# A helical minibinder against the phosphatase SixA

The starting design is an 81-residue minibinder that lays two helices against its target, the phosphohistidine phosphatase SixA from Aliiglaciecola.

Target sequence: MYIYIMRHGEAVPDMLNDRQRPLTSVGVSEAKSASTWLSQQTRALKTQISHAFVSPYTRAQQTFAQLSKGLDLAETLTLDDIRPTGDCFTMHHFIDVFCAERENVSSLLMVSHMPFVSYLVDELCGQPLSIIFATGSIICIDYDVSQSKGKLIERYDPRS

Starting binder: MFEKITKKLKEILEDIFDRLTDIYQRLLRRVDEKSSKSGDKSSKEKAERMKRFIRDIFRFLEFLFRIINKAIQKLERRFRF

The two are predicted to dock like this:
């Protein structure tokens, strides 16, 4: 299966309530570009994003709202555990249990934040890739659930 | 009592590091833009050294975040029982 790990789009920098910071117009554009890329990439891999995990923060929810227009999701979870301070080890186990309890997980999308997304990539791949995500960027992992291990196969940065 | 302290520390970490990543990337872009205007070899070499320095600082801050966050997670597990 494939796991797509995405950092939210650009958010306004000068808002005191961090959880409520909305996307800028650039951030919306980044999310739309990422949606196009996901559509092309999932077709190339002959997969479908069937499930999504999304941070409760406004900027992640708004990023996901742009993406979900082009997706046919079986289930979407809003998870506190993928906020910036989330535990990537615990999330790794949650992914395995989630996939084991279901027969229909073809590909998973996660919309989250730095530094969590970087730590999760390292955890899933079992090596210190130490990727610094730009806003709106995506890492695709070819994930083997039976081995609980993945391989980074694709990167996308909307500003590259 | 400890729940209030760990909650506040978590909120501070959550506010800080995602924003710091944005600052880091803006700084790298500014260094590249300044080097591009000059165009000479010496200016490009100085830019690469400056970017490496900025990256090293960011990696050190990321390391501190990881230690603090793990400590908070251990405390949360101990005091939720």
């Amino acid at each position: 299966m494939y796991i797509y790990i995405m950092r939210h789009g650009e958010a306004v920098p000068d808002m005191l309530n961090d959880r409520q910071r909305p996307l800028t117009s650039v951030g919306v554009s980044e999310a739309k570009s990422a949606s196009t890329w996901l559509s092309q990439q999932t077709r190339a891999l002959k997969t479908q994003i069937s499930h999504a995990f999304v941070s409760p923060y406004t900027r992640a929810q708004q990023t996901f709202a742009q993406l979900s227009k082009g997706l046919d999701l079986a289930e979407t979870l809003t998870l506190d555990d993928i906020r910036p301070t989330g535990d990537c080890f615990t999330m790794h186990h949650f992914i395995d249990v989630f996939c084991a309890e279901r027969e229909n997980v073809s590909s998973l999308l996660m919309v989250s934040h730095m530094p969590f997304v970087s730590y999760l990539v390292d955890e899933l791949c079992g090596q210190p890739l130490s990727i610094i995500f730009a806003t709106g960027s995506i890492i695709c992992i070819d994930y083997d659930v039976s081995q609980s291990k993945g391989k980074l196969i694709e990167r996308y940065d909307p500003r590259s | 009592m400890f729940e209030k302290i760990t909650k506040k520390l978590k909120e501070i970490l959550e506010d800080i590091f995602d924003r710091l990543t944005d600052i880091y990337q803006r700084l790298l872009r500014r260094v590249d833009e300044k080097s591009s205007k000059s165009g000479d070899k010496s200016s490009k070499e100085k830019a690469e050294r400056m970017k490496r320095f900025i990256r090293d600082i960011f990696r050190f801050l990321e390391f501190l975040f990881r230690i603090i966050n793990k400590a908070i997670q251990k405390l949360e597990r101990r005091f939720r029982f």

On the binder's first helix, E14 hydrogen-bonds to target Y57 and T85, D18 and D22 form salt bridges with target R7, and T21 rests against target R7 and M114. The second helix runs from target S130 and I132, past P115 and Y119, to T85 and D87.

Every structure here, and every gain or loss in binding, is a computational estimate rather than a measurement. Each round makes changes to the baseline, the best design so far, and is judged against it.

## The first helix beside target T85 and R7

What are L13→Q and D22→K likely to do to binding? They are predicted to diminish it greatly, and the model can no longer place the binder with confidence. In the baseline, binder L13 lies against target T85 and binder D22 pairs with target R7. Lysine puts a positive charge where a negative one faces that arginine, while glutamine makes a nonpolar contact polar. Either could be responsible, and the starting design remains the baseline.

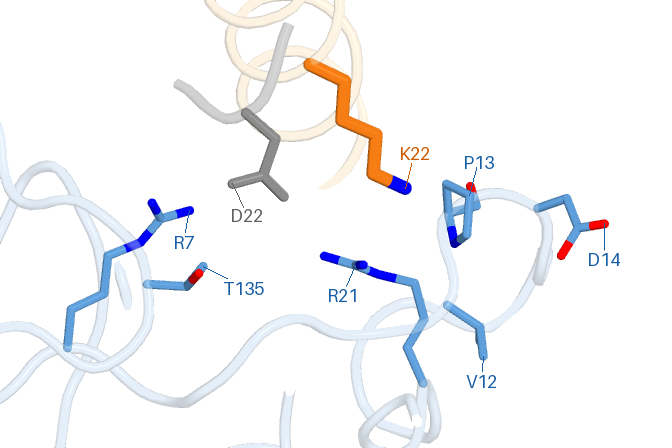
D22→K, overlaid on the baseline's pose near target R7, R21 and T135, with the old side chain in gray, the new one in orange and target residues in blue. Dashes in these pictures mark polar contacts in a single prediction; the discussion ignores those that don't recur across predictions.

## The second helix along target I132, Y119 and T85

What consequence do R59→N and R66→M have for binding? Predicted binding becomes much weaker, with no reliable pose. Binder R59 lies along target S130 and I132 and hydrogen-bonds to the S130 backbone, while binder R66 leans on target Y119. Asparagine is short and polar, so it may be unable to replace the contact made by arginine's long carbon stem. This round alone cannot separate the two changes, and neither is kept.

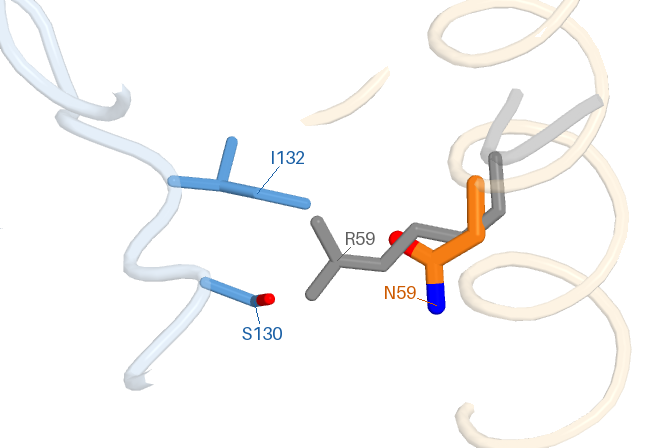
R59→N beside target S130 and I132.

Before R59→L and R66→M go on the order sheet, do they hurt binding? No, they are predicted to help. Binder L59 gives up the hydrogen bond but still rests on target S130 and I132, and binder R55 now bonds to the S130 backbone instead. Binder M66 stays against target Y119 and adds a hydrogen bond involving backbone. Binder E62 also gains contact with target P115, while binder D18 stops packing against target H113.

This variant differs from the previous one only at position 59, so leucine is clearly preferred to asparagine there, probably because it offers target I132 a nonpolar surface. How the gain over the start divides between L59 and M66 is unknown. Both enter the baseline.

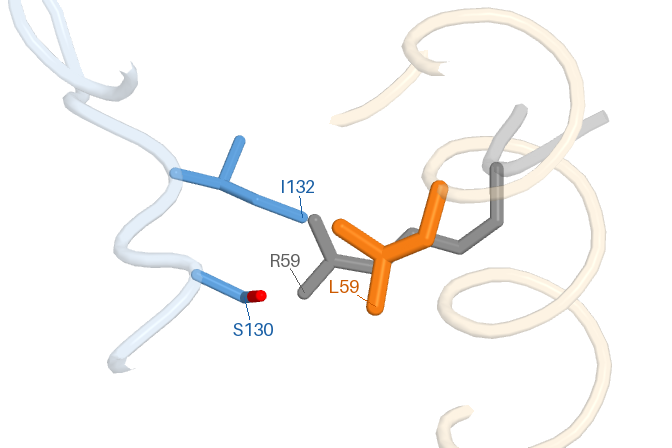
R59→L beside target S130 and I132.

Do E11→D and N69→I cost us anything in binding? No, the design gains predicted binding. Binder N69 hydrogen-bonds to the backbone of target T85, whereas I69 simply packs against that residue, which may suit threonine's methyl group. Binder E11 has no persistent partner, and D11 sits near the like charge of target D18, hardly an obvious benefit.

The neighbors shift too. Binder D15 gains contact with target M15 and a salt bridge to target R21, while the bridges from binder E14 to target R83 and from binder D18 to target R59 disappear. Neither change can take sole credit, and both are carried forward.

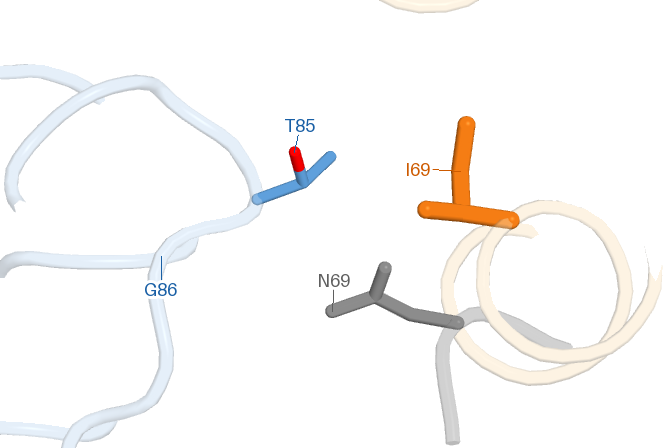
N69→I beside target T85 and G86.

What is L59→D likely to do to binding? It is expected to diminish it sharply, leaving no dependable pose. Aspartate replaces the leucine on target S130 and I132 with a short, charged group that is costly to shield from water. Together with the asparagine result, this suggests that binder position 59 needs a stretch of hydrocarbon, which both leucine and arginine supply. Leucine stays.

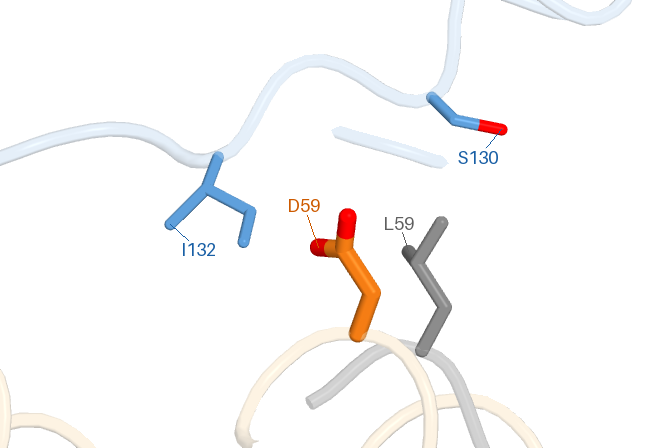
L59→D beside target S130 and I132.

## Both helices around target R7, M114 and P115

What consequence do D22→V and I69→L have for binding? Modelled binding becomes far weaker, and the binder's placement is uncertain. Valine cannot make the salt bridge from binder position 22 to target R7. Leucine at binder position 69 remains nonpolar but branches differently from isoleucine, which could alter the fit on target T85. The lost charge looks the likelier cause, though the round does not isolate it, and both changes are dropped.

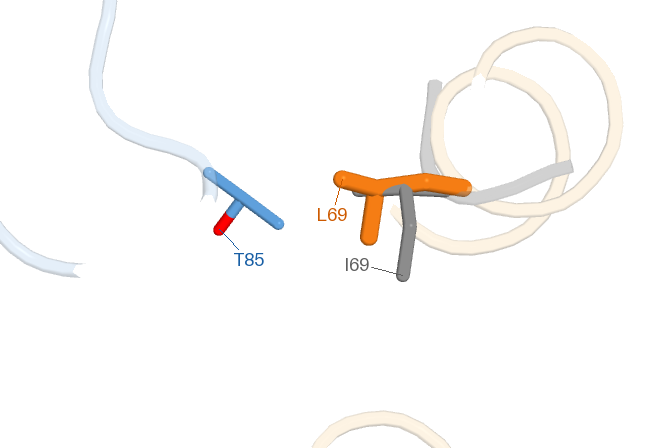
I69→L, overlaid on the baseline's pose beside target T85.

Before we order T21→N and F65→L, do they hurt binding? Yes, predicted binding suffers badly, and no convincing pose emerges. Binder T21 fits against target R7 and M114, and binder F65 spans target T85 and P115. Asparagine lacks threonine's methyl group, and leucine has less surface than an aromatic ring, so the pair may loosen the packing of both helices at once. The baseline stands.

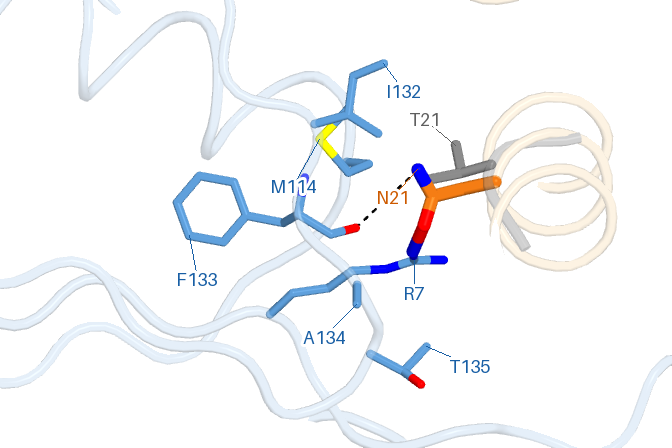
T21→N among target R7, M114 and I132 through T135.

Do F65→R and M66→Y cost us anything in binding? Yes, much of the predicted binding is lost, along with any trustworthy pose. Arginine brings a charge to the spot where binder F65 covers target T85 and P115. Tyrosine puts a rigid ring where the flexible binder M66 lies against target P115 and Y119. Burying the charge or crowding the ring could each explain the result, and neither change is retained.

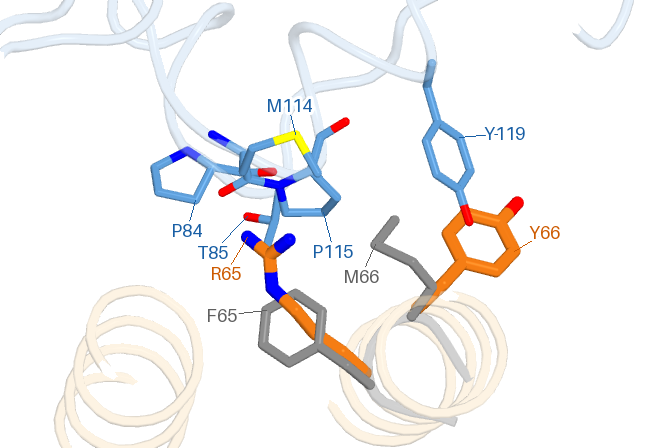
F65→R and M66→Y, overlaid on the baseline's pose near target T85, M114, P115 and Y119.

What are D22→S and L59→V likely to do to binding? They are likely to diminish it greatly, and the model settles on no clear arrangement. Serine at binder position 22 can hydrogen-bond but has no charge to pair with target R7. Valine at binder position 59 is nonpolar, but it may be too short to reach target I132 and is less at home in a helix than leucine. The blame cannot be divided, so D22 and L59 both remain.

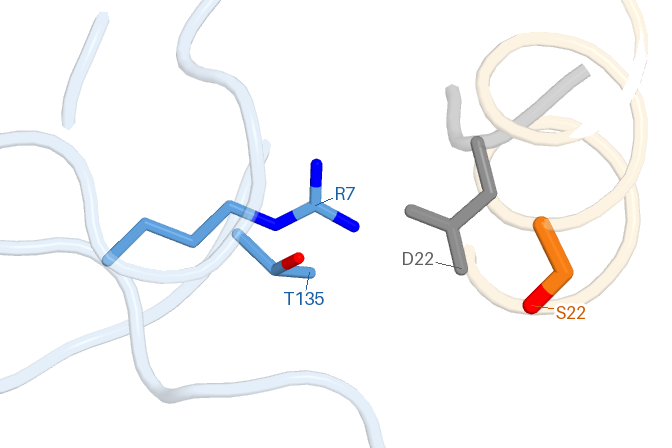
D22→S beside target R7 and T135.

## The first helix from target Y57 to F133

What consequence do E14→T and T21→M have for binding? Computed binding becomes much weaker, without a credible pose. Binder E14 reaches across target P84 and T85 and hydrogen-bonds to Y57 and T85, a span threonine is probably too short to cover. Methionine needs more room than binder T21 takes up against target R7 and M114. Either could disrupt the fit, and the baseline is unchanged.

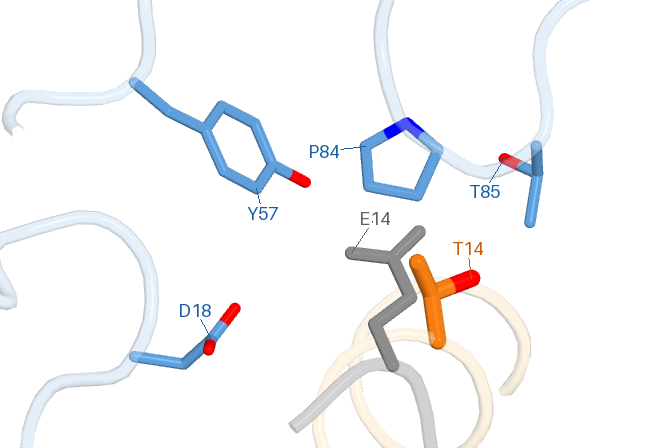
E14→T near target D18, Y57, P84 and T85.

Before D18→Y goes on the order sheet, does it hurt binding? Yes, the predicted loss is large, and the binder has no well-defined position. In the baseline, binder D18 forms salt bridges with target R7 and R21 and hydrogen-bonds to target H8. Tyrosine removes the charge and adds a bulky ring. Since this is the only change, it suggests that a compact acid suits this arginine-lined site, and aspartate stays.

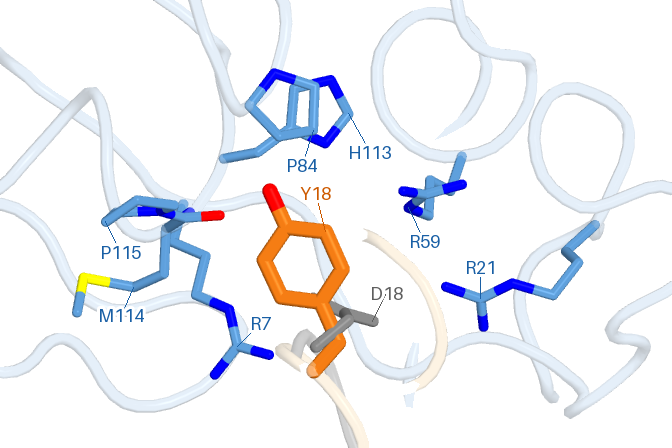
D18→Y, overlaid on the baseline's pose among target R7, R21, R59, H113 and M114.

Does D15→N cost us anything in binding? No, it is predicted to gain binding. Binder D15 has a salt bridge with target R21, but it also presses against the like-charged target D18. Asparagine keeps the shape and the packing on target M15 and D18 while shedding the charge. It loses the bridge, yet hydrogen-bonds to target D18 and to the backbone of target D14, and binder D11 gains contact with target R19. Turning a repulsion into a hydrogen bond appears to be worth more than the salt bridge, so N15 joins the baseline.

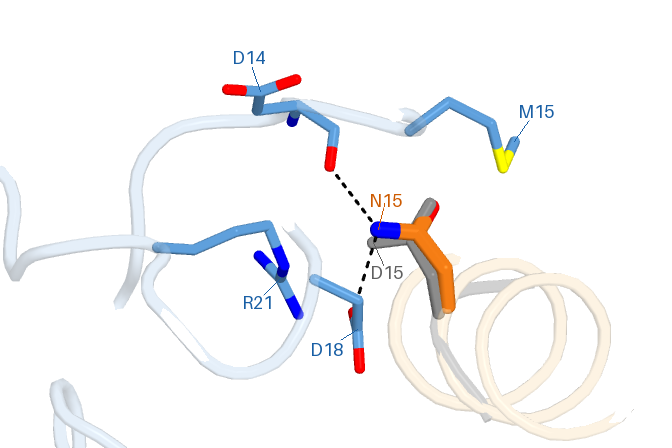
D15→N among target D14, M15, D18 and R21.

What are I12→Y and T21→W likely to do to binding? They are expected to diminish it severely, and the modelled pose becomes unreliable. Binder I12 only grazes target M15, so little contact is at stake there. Binder T21 sits directly against target R7 and M114, where tryptophan's large rings may not fit. That makes tryptophan the stronger suspect, although neither change is tested alone, and neither is kept.

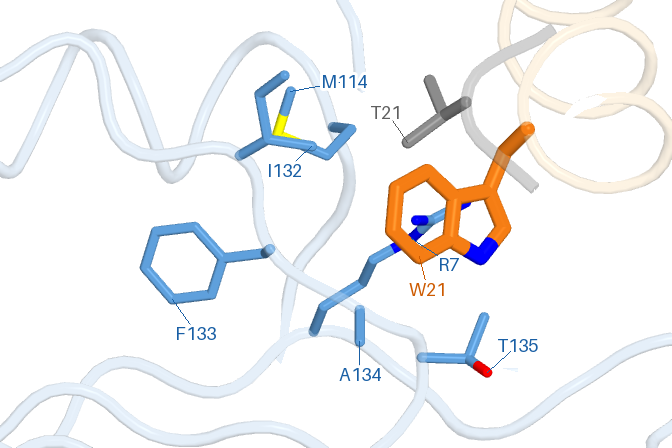
T21→W among target R7, M114 and I132 through T135.

What consequence do T21→N and L28→Q have for binding? Predicted binding becomes weaker. Binder N21 keeps threonine's contacts with target R7 and M114 and adds a hydrogen bond to the backbone of target F133. Binder position 28 has no lasting target contact as either leucine or glutamine. Elsewhere, binder M66 picks up target P115 and binder D11 loses target R19. These contacts do not readily explain the decline, and the baseline holds.

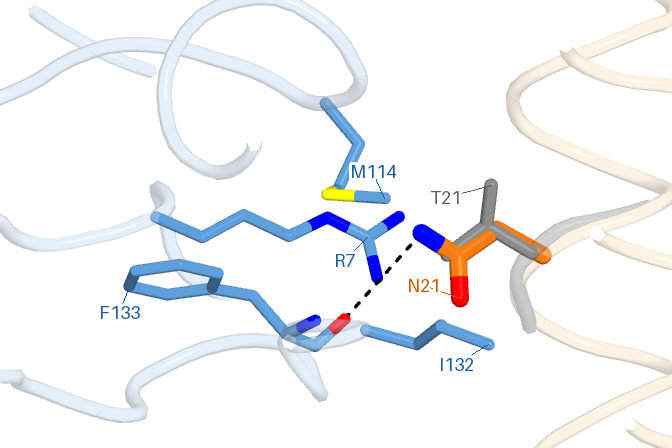
T21→N, made alongside L28→Q, near target R7, M114, I132 and F133.

Before we order T21→N on its own, does it hurt binding? Yes, predicted binding suffers greatly. Binder N21 again touches target R7 and bonds to the F133 backbone, but here it loses target M114. Farther along the helix, binder N15 loses target D14 and M15, and binder D11 loses target R19.

The new hydrogen bond rescues neither variant, so threonine's compact, partly nonpolar shape probably seats the helix better, and T21 stays. The comparison also implies that L28→Q softens the loss, for reasons its contacts do not reveal.

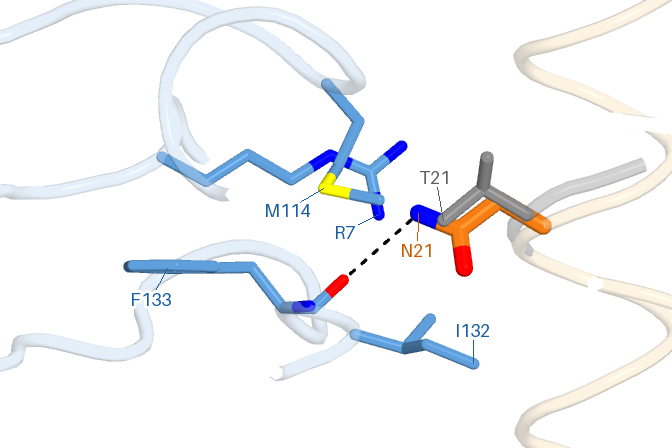
T21→N alone, near target R7, M114, I132 and F133.

## The whole interface

The best design overall carries E11→D, D15→N, R59→L, R66→M and N69→I. It is predicted to bind far better than the start, and its interface is modelled with confidence.

Final binder: MFEKITKKLKDILENIFDRLTDIYQRLLRRVDEKSSKSGDKSSKEKAERMKRFIRDIFLFLEFLFMIIIKAIQKLERRFRF

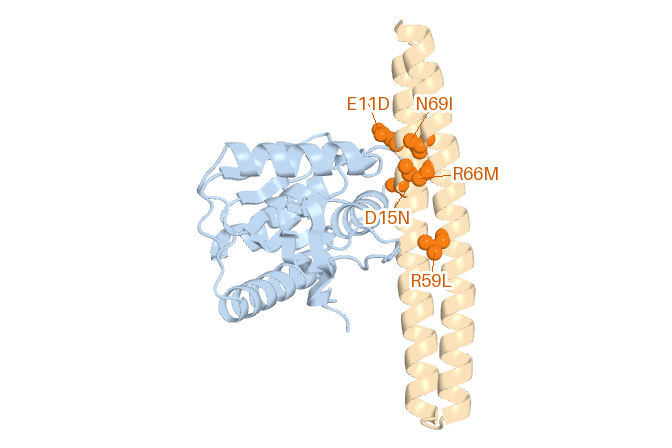
The whole final complex, with the target in pale blue, the binder in pale orange and the side chains that differ from the start as orange spheres.

On the first helix, the predictions favor acids facing the target's arginines and a neutral hydrogen-bonding group facing its aspartate. Binder D18 pairs with target R7 and R21, and binder N15 suits target D18. Binder T21 provides a compact fit against target R7 and M114. Binder D22 at target R7 and binder E14 at target Y57 and T85 also look worth keeping, though they are only ever replaced alongside another change.

On the second helix, the predictions favor nonpolar packing, most clearly leucine at binder position 59 against target I132. Binder F65 on target T85 and P115, M66 on target Y119 and I69 on target T85 continue that surface, with support from paired changes only.

The predictions argue against a short polar or acidic residue at binder position 59, tyrosine at 18, asparagine at 21 and a negative charge at 15. More tentatively, they discourage bulk at 21, shortening E14, removing the acid at 22 and giving up the aromatic ring at 65.